User: Here is a binding site with two characters. One part is an exposed strand edge, with backbone groups open to hydrogen bonding and arginines close by. The other is a polar loop rich in serine and threonine. A binder has to satisfy all that polarity and charge and still find enough greasy contact to hold on. The target is a DUF3052 domain-containing protein from a Caldilineaceae bacterium, and the binder is a 91-residue helical miniprotein.

Target sequence: MASLFAKLQYKNQETILLLNAPAEFQPYLTEIVEQAHIDNAPDGDKRYDFAIVFVKSGAEVAASSALASTHMNDDAVLWFAYPKKSSQKYQTDINRDHGWQPLGDLGYEPVRQVAIDADWSALRFRTASHIKSMTRGFAMSEEGKRRTKKS

Starting binder sequence: NIRRAARRQLRALRRYLLERLRREGKLTRESRAFVESVVDRAMRAIRRRRDLTSEEAYREIQRVIDEVQEDLGIFGDDVDDYVESLRRRLQ

The predicted pose of the binder on its target:
């Protein structure tokens, strides 16, 4: 079976920040419990190299991005997991293309998507400064907008 | 053989990416040139490898997808599904 955490670009980071994870996500964590300690909330001033943040609404994106962004090391692997449109369990007002502006305001751009399971997809975010080349026609961060606004 | 299959998959990937860009209104001279560039690089890497393995071919195709997602901002569960299917097609 293809490893979920390999798809999520886990590279043996020692501590993982895991916010708002649903109960059905817990079995996936067995893949990494021998390599990583999992914090379900930011620990003081601790900074993380890997985080997964579960959100179900634009309001949760705003709150969780503000919290998570102050605890990320430079170019940390940051995932936001959100419900699929096809989910039978969850409803949401966000999707791949909508609801992510709070991360844009913090300097982030989406760079990858992975399917977790039938109910959840995950988007990876990086700060625009770590994106080597950007020819996309639209960006949501101030730096991304500067780099993509010319003709 | 593996080389032939890899080249076939890279051509299919190029068509898929250009179609995806067109559908989303993101196909421009620049985005087309980027897709062509990364696919051509992968084609050259495949050609240059003397004893190409399925895993090496998969890695080159995965690299194209990674670069396009990061640079052009085109991604989604359908792209992820496409990547997962590549292992089967290269066996």
């Amino acid at each position: 079976m293809a490893s979920l955490f390999a798809k999520l670009q886990y590279k043996n980071q020692e501590t993982i920040l895991l916010l708002n994870a649903p109960a059905e996500f817990q079995p996936y964590l067995t893949e990494i419990v021998e390599q990583a300690h999992i914090d379900n909330a930011p620990d003081g001033d601790k900074r993380y190299d890997f985080a997964i943040v579960f959100v179900k609404s634009g309001a949760e994106v705003a709150a969780s991005s503000a919290l998570a962004s102050t605890h990320m090391n430079d170019d940390a692997v940051l995932w936001f997991a959100y419900p699929k449109k096809s989910s039978q369990k969850y409803q949401t007002d966000i999707n791949r293309d909508h609801g992510w502006q709070p991360l844009g305001d913090l300097g982030y751009e989406p760079v990858r998507q992975v399917a977790i399971d039938a109910d959840w997809s995950a988007l990876r975010f990086r700060t625009a400064s770590h994106i080597k080349s950007m020819t996309r026609g639209f960006a949501m961060s101030e730096e991304g907008k500067r780099r993509t606004k010319k003709s | 053989n593996i080389r032939r299959a890899a080249r076939r998959q890279l051509r299919a990937l190029r068509r898929y990416l250009l179609e995806r860009l067109r559908r989303e209104g993101k196909l421009t001279r620049e985005s087309r040139a980027f897709v062509e560039s990364v696919v051509d690089r992968a084609m050259r890497a495949i050609r240059r490898r003397r004893d190409l393995t399925s895993e090496e071919a998969y890695r080159e195709i995965q690299r194209v997808i990674d670069e396009v997602q990061e640079d052009l901002g085109i991604f989604g569960d359908d792209v992820d599904d496409y990547v997962e299917s590549l292992r089967r097609r290269l066996q």

Expert: One caution first: the structures are modelled, and every effect on binding comes from a computed interface score, not an experiment. For the starting binder, the modelling doesn't settle on a trustworthy placement against the target, so its contacts can't be read.

User: Begin with binder helix 3. In a hypothetical where the working design acquires Q69D, which direction would binding move?

Expert: Probably nowhere; predicted binding stays flat, and Q69 is kept. The swap trades a neutral amide for an acid, but neither version has a reliable placement, so no contact can explain the result.

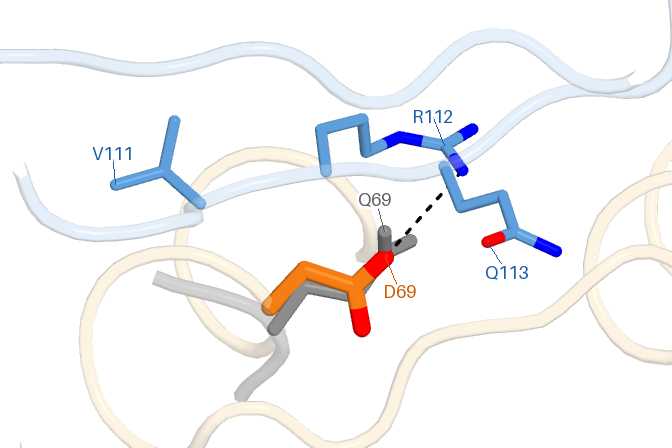
Close-up of Q69D, old side chain gray and new one orange, with target residues V111, R112 and Q113 in blue. Each close-up shows one of several predicted models, with close polar atoms joined by dashes; the discussion ignores those that don't recur across predictions.

User: Does Q62S, earlier in the same helix, render the binder less effective at binding the target?

Expert: No; it is predicted to be equally effective, so the working design is unchanged. Serine is shorter than glutamine, but with no dependable pose before or after, this trial can't say what residue 62 does.

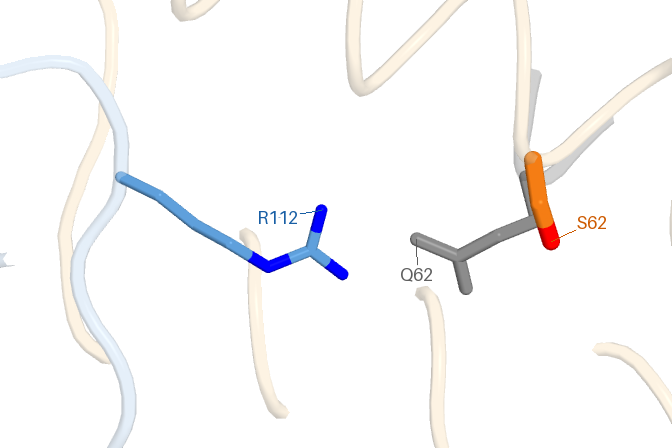
Close-up of Q62S beside target residue R112.

User: Is binding preserved in the D71Q variant, where an acid near the end of helix 3 becomes a neutral amide?

Expert: Yes, essentially preserved, by prediction. D71 stays in the working design. Again neither version is placed with confidence, so the flat result doesn't show that the charge is unimportant.

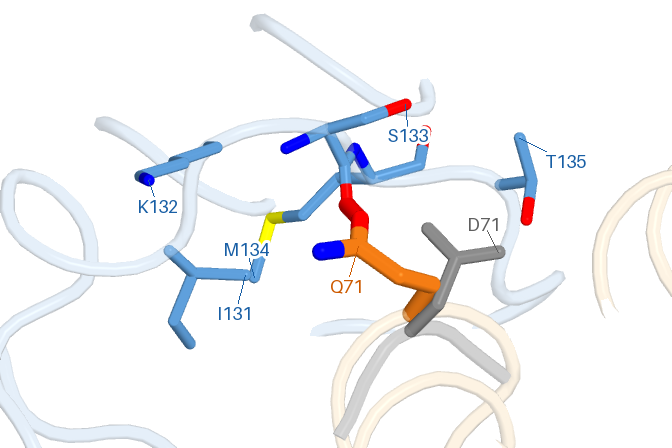
Close-up of D71Q with target residues I131, K132, S133, M134 and T135.

User: Suppose the working design acquires E70S, next door. Which way does binding go?

Expert: Upward, most likely: a plain predicted gain, and S70 is carried forward. A readable interface now appears. The backbone of S70 pairs with the backbone of the target's V111, and also hydrogen-bonds to R136. E70 had no readable contacts to compare. Perhaps the smaller side chain lets the helix sit closer to the strand, but that is an inference.

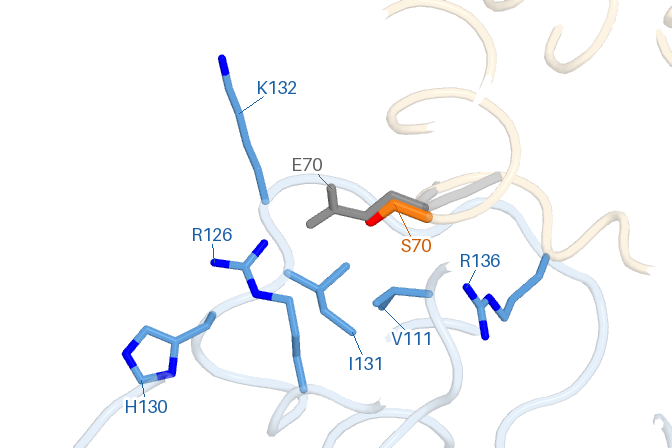
Close-up of E70S with target residues V111, R126, H130, I131, K132 and R136.

User: With S70 in place, take Q62S again. Does it make the binder less effective?

Expert: Yes, less effective, by a plain predicted margin, so Q62 stays. In the working design Q62 now hydrogen-bonds to the target's R112, and S62 has no reliable contact. Serine is probably too short to replace that reach. The same swap looked neutral earlier, when there was no settled interface to disturb.

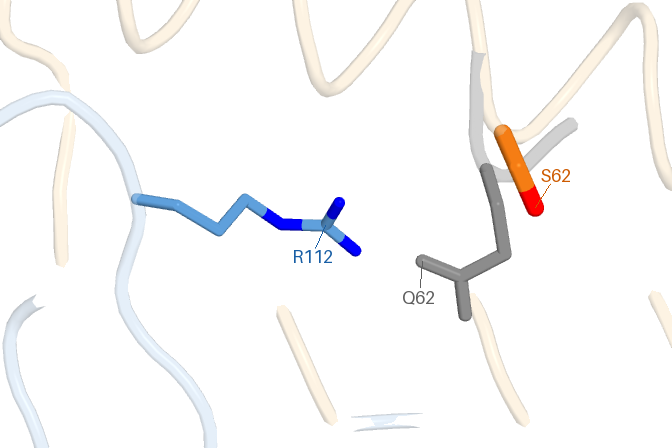
Close-up of Q62S, made with S70 present, beside target residue R112.

User: D66 is one helical turn further along. Is binding preserved in the D66S variant?

Expert: No, it's reduced in the prediction, plainly so, and D66 is retained. D66 forms a salt bridge with the target's R112. S66 still touches that arginine but has no charge to offer it, which probably accounts for part of the loss. Binder Q69 also loses its hydrogen bond to R112, while binder R87 gains contact with the target's M1.

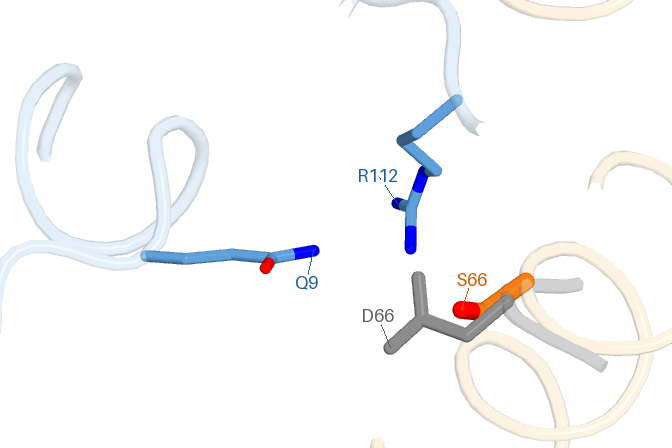
Close-up of D66S with target residues Q9 and R112.

User: Now D71Q again, on this newer working design. Which direction would binding move?

Expert: Downward, most likely, by a plain margin, so D71 stays. D71 is now central to the polar loop: it hydrogen-bonds to the side chains of S133 and T135 and to the backbone of M134 and T135, while its own backbone pairs with T135 and R136. Q71 has no dependable contacts. Losing the negative charge is a likely reason.

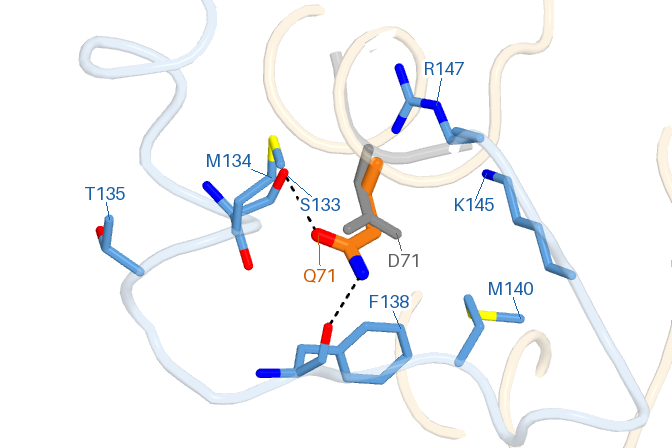
Close-up of D71Q, made with S70 present, with target residues S133, M134, T135, F138, M140, K145 and R147.

User: Does L72T, which puts a small polar side chain where a greasy one was, render the binder less effective?

Expert: No, more effective, and by a large predicted margin; T72 joins the working design. Locally this is surprising. L72 rests against the target's T135, whereas T72 only grazes T135 and R136. Elsewhere, binder F34 gains contact with S133, and R87 with M1. Threonine's polarity may suit this polar loop better, but the contacts don't fully explain so large a gain.

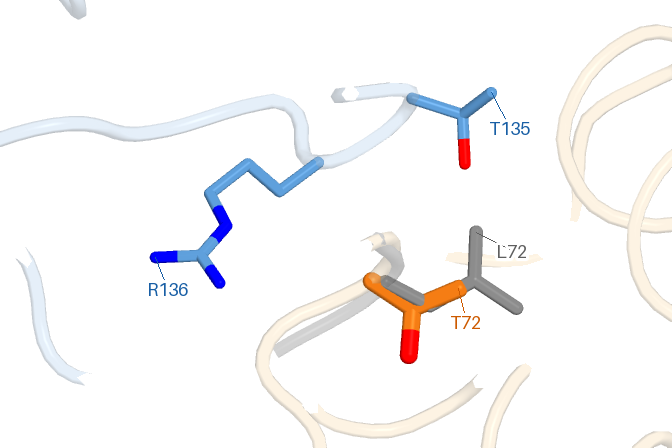
Close-up of L72T with target residues T135 and R136.

User: D77 lies in the loop after helix 3. Is binding preserved in D77E, which keeps the charge but lengthens the side chain?

Expert: No, it's greatly reduced, according to the prediction, and D77 stays. D77 touches K84 and hydrogen-bonds to Q113 and S121. E77 gains a salt bridge with K84 and keeps the S121 bond, but loses Q113. Further off, Q69 loses its bond to R112, and S70 its backbone pairing with V111. The longer side chain probably doesn't fit without disturbing its neighbours.

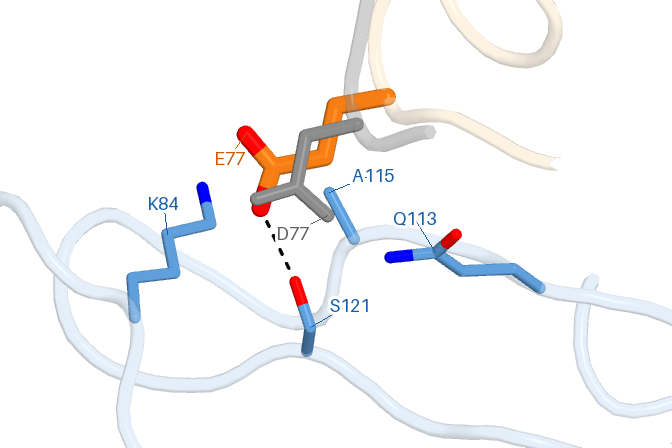
Close-up of D77E with target residues K84, Q113, A115 and S121.

User: And if the working design acquires D77Q instead, where does binding go?

Expert: Downward, most likely, by a plain margin, so the aspartate remains. Q77 keeps no steady contact with K84, Q113 or S121. It lacks the charge that would attract K84, a plausible part of the loss. But E77 keeps that charge and is predicted to fare badly too, so charge alone isn't enough here.

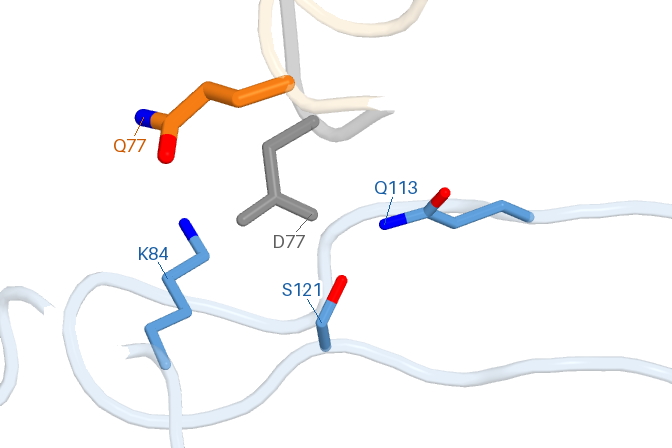
Close-up of D77Q with target residues K84, Q113 and S121.

User: D80 sits at the start of helix 4. Does D80P make the binder less effective?

Expert: Yes, much less effective, by prediction, and D80 is kept. D80 forms a salt bridge with the target's K7, touches V114 and hydrogen-bonds to the backbone of A115. P80 has no reliable contacts. Proline has neither the charge nor the polar side chain for those roles, which probably explains much of the drop.

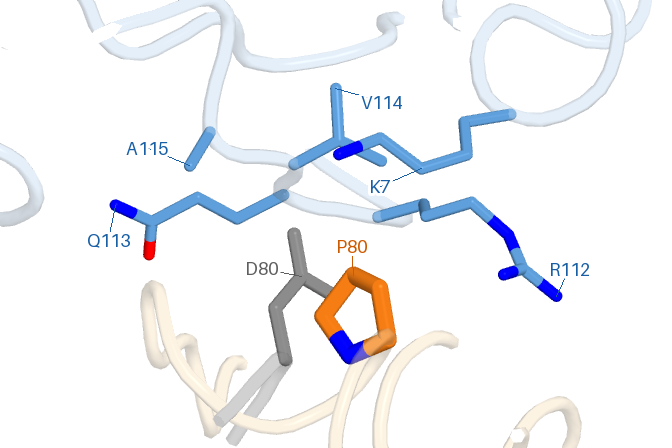
Close-up of D80P with target residues K7, R112, Q113, V114 and A115.

User: F75, in the loop after helix 3, is large and aromatic. Is binding preserved in the F75V variant?

Expert: Preserved and much improved, in the prediction, so V75 is carried forward. Yet F75 makes broad contact with R96, P110, V111, R112, Q113 and L123, and V75 barely reaches R96. Hydrogen bonds from Q69, G76 and D77 are lost as well. In return, E24 forms a salt bridge with R96 and I74 rests against it, though K26 brings a like charge near. The smaller side chain may make room for this rearrangement, but the contact list alone wouldn't predict so large a gain.

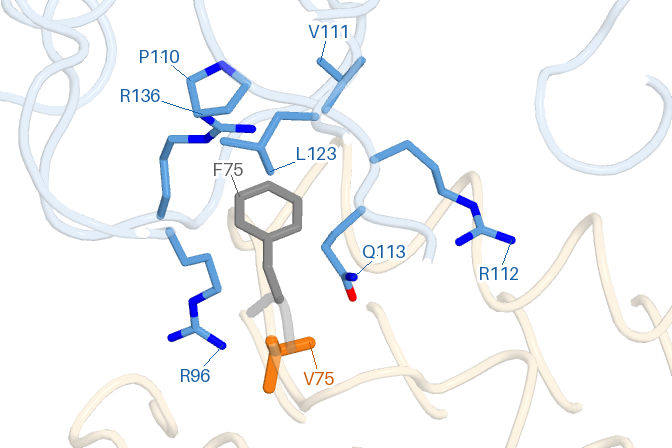
Close-up of F75V with target residues R96, P110, V111, R112, Q113, L123 and R136.

User: Return to position 71 with D71T, a smaller polar residue. Which direction would binding move?

Expert: Downward, most likely, and by a large margin; D71 stays. T71 still touches S133, M134 and T135, and hydrogen-bonds to the backbone of S133, but the wider network shrinks, including the backbone pairing with R136. E30 and F34 also lose their loop contacts. Like Q71, T71 lacks the negative charge, a likely common weakness.

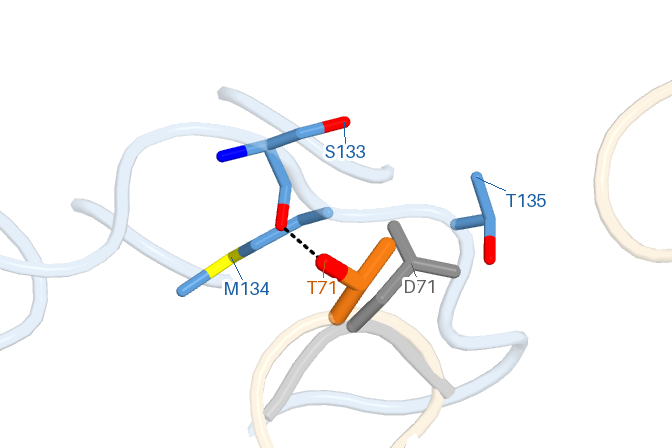
Close-up of D71T with target residues S133, M134 and T135.

User: I65 is a greasy residue in the middle of helix 3. Does I65L, the same size but differently branched, render the binder less effective?

Expert: Yes, far less effective, by prediction, so I65 is retained. I65 rests against R112, and L65 has no steady contact there. Y58 also comes away from A2, and hydrogen bonds from Q69 and G76 disappear. The contacts show what is lost, but not why leucine can't hold the position.

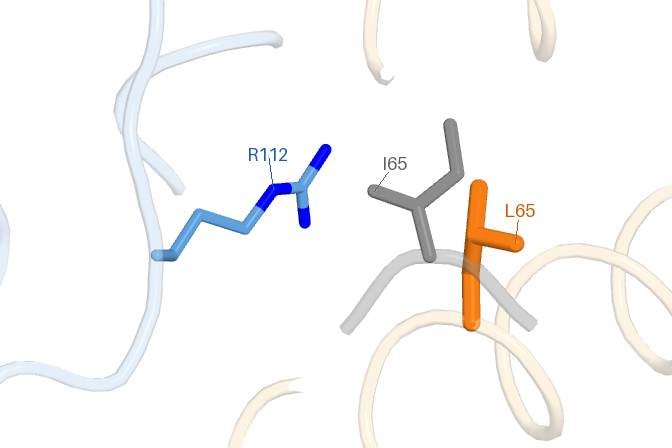
Close-up of I65L beside target residue R112.

User: In helix 4, R87 only grazes the target's M1. Is binding preserved in R87L, which offers M1 a greasy partner?

Expert: No, it's greatly reduced in the prediction, and R87 stays. L87 does settle against M1, and Q69 gains a hydrogen bond to R112. But I74 loses its contact with R96 and P110. That loss may matter, though the contacts don't clearly account for a drop this large.

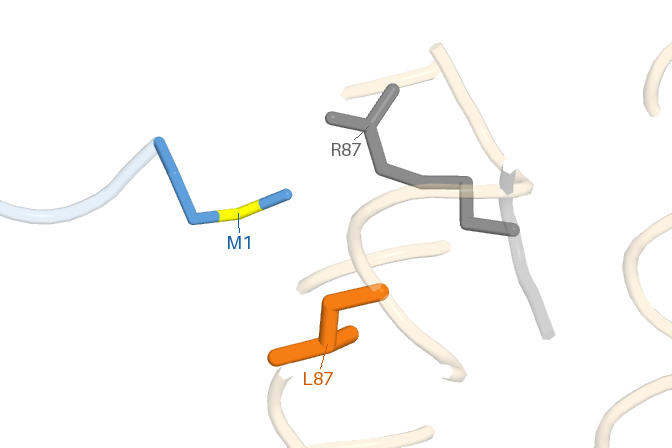
Close-up of R87L beside target residue M1, with the old binder laid onto the new pose.

User: Suppose the working design acquires Q69R, a longer, positively charged side chain. Where does binding go?

Expert: Downward, most likely, by a large margin, so Q69 is kept. Q69 touches R112, hydrogen-bonds to the backbone of Q113, and uses its own backbone to bond with R136. R69 has no dependable contacts. Adding positive charge beside the target's arginines probably creates repulsion.

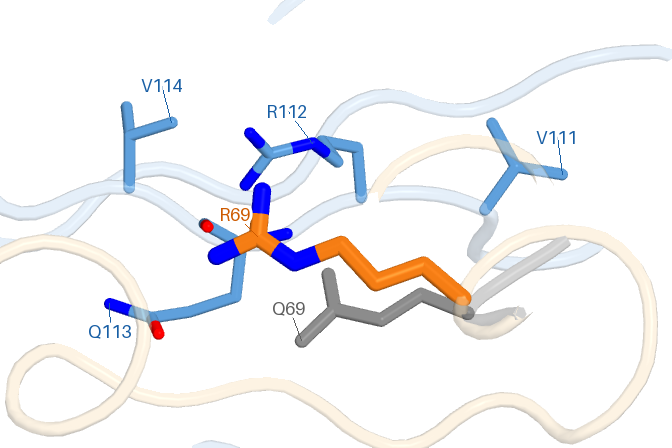
Close-up of Q69R with target residues V111, R112, Q113 and V114, the variant laid onto the earlier design's pose.

User: Does I65V, which trims the same greasy position, make the binder less effective?

Expert: Yes, far less effective, by prediction, and I65 remains. V65, like L65, loses steady contact with R112. Y58 again leaves A2, and Q62 and G76 lose hydrogen bonds. D80 gains contacts with K7, V114 and A115, but they don't rescue the score. Valine is smaller, which may be why it falls short here.

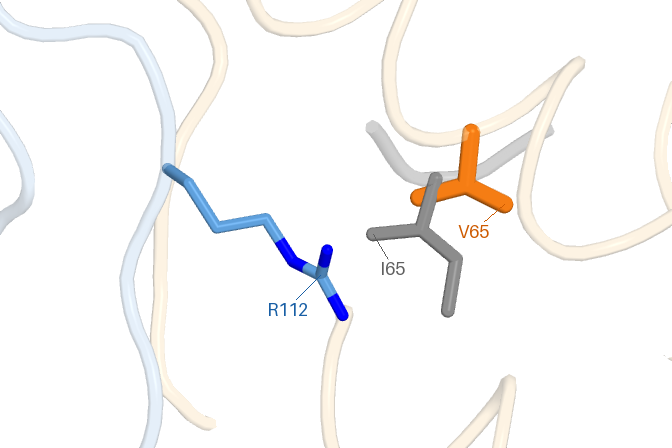
Close-up of I65V beside target residue R112.

User: So which design is the overall best?

Expert: The one carrying E70S, L72T and F75V together, predicted to bind far better than the start and now placed with confidence.

Best design sequence: NIRRAARRQLRALRRYLLERLRREGKLTRESRAFVESVVDRAMRAIRRRRDLTSEEAYREIQRVIDEVQSDTGIVGDDVDDYVESLRRRLQ

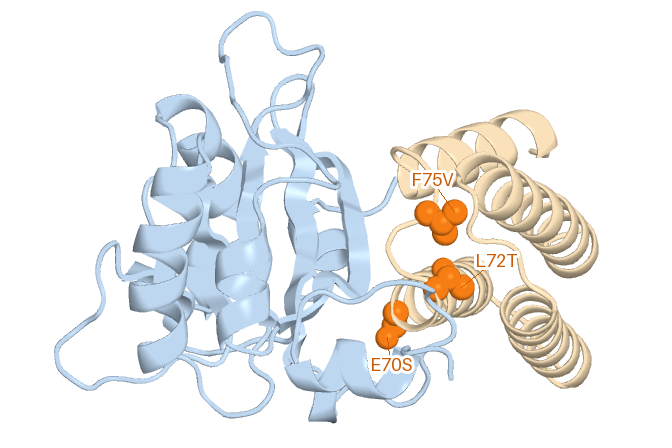
The whole final complex, target pale blue and binder pale orange, with the changed side chains S70, T72 and V75 as orange spheres.

User: What, then, does this target want from a binder?

Expert: The predictions favor a helix 3 that meets the strand and loop with well-chosen polar groups. Keep an acid at 71 for the S133 to R136 stretch, and one at 66 for R112. Keep glutamine at 62 and 69, where a short serine and a positive arginine, respectively, are predicted to cost binding once the pose is settled. Position 65 wants isoleucine specifically, as neither leucine nor valine holds R112.

Small residues are favored at 70 and 75, and threonine over leucine at 72, though the reasons at 72 and 75 remain uncertain. In the modelled final complex, I74 supplies much of the greasy contact, reaching from R96 to L123, while E24 and D77 bridge to R96. Aspartate is favored at 77 over both glutamate and glutamine, and at 80 over proline.

Avoid extra positive charge facing R112, and don't assume that more contact means better binding: L87 gains a partner in M1 and is still predicted to do far worse.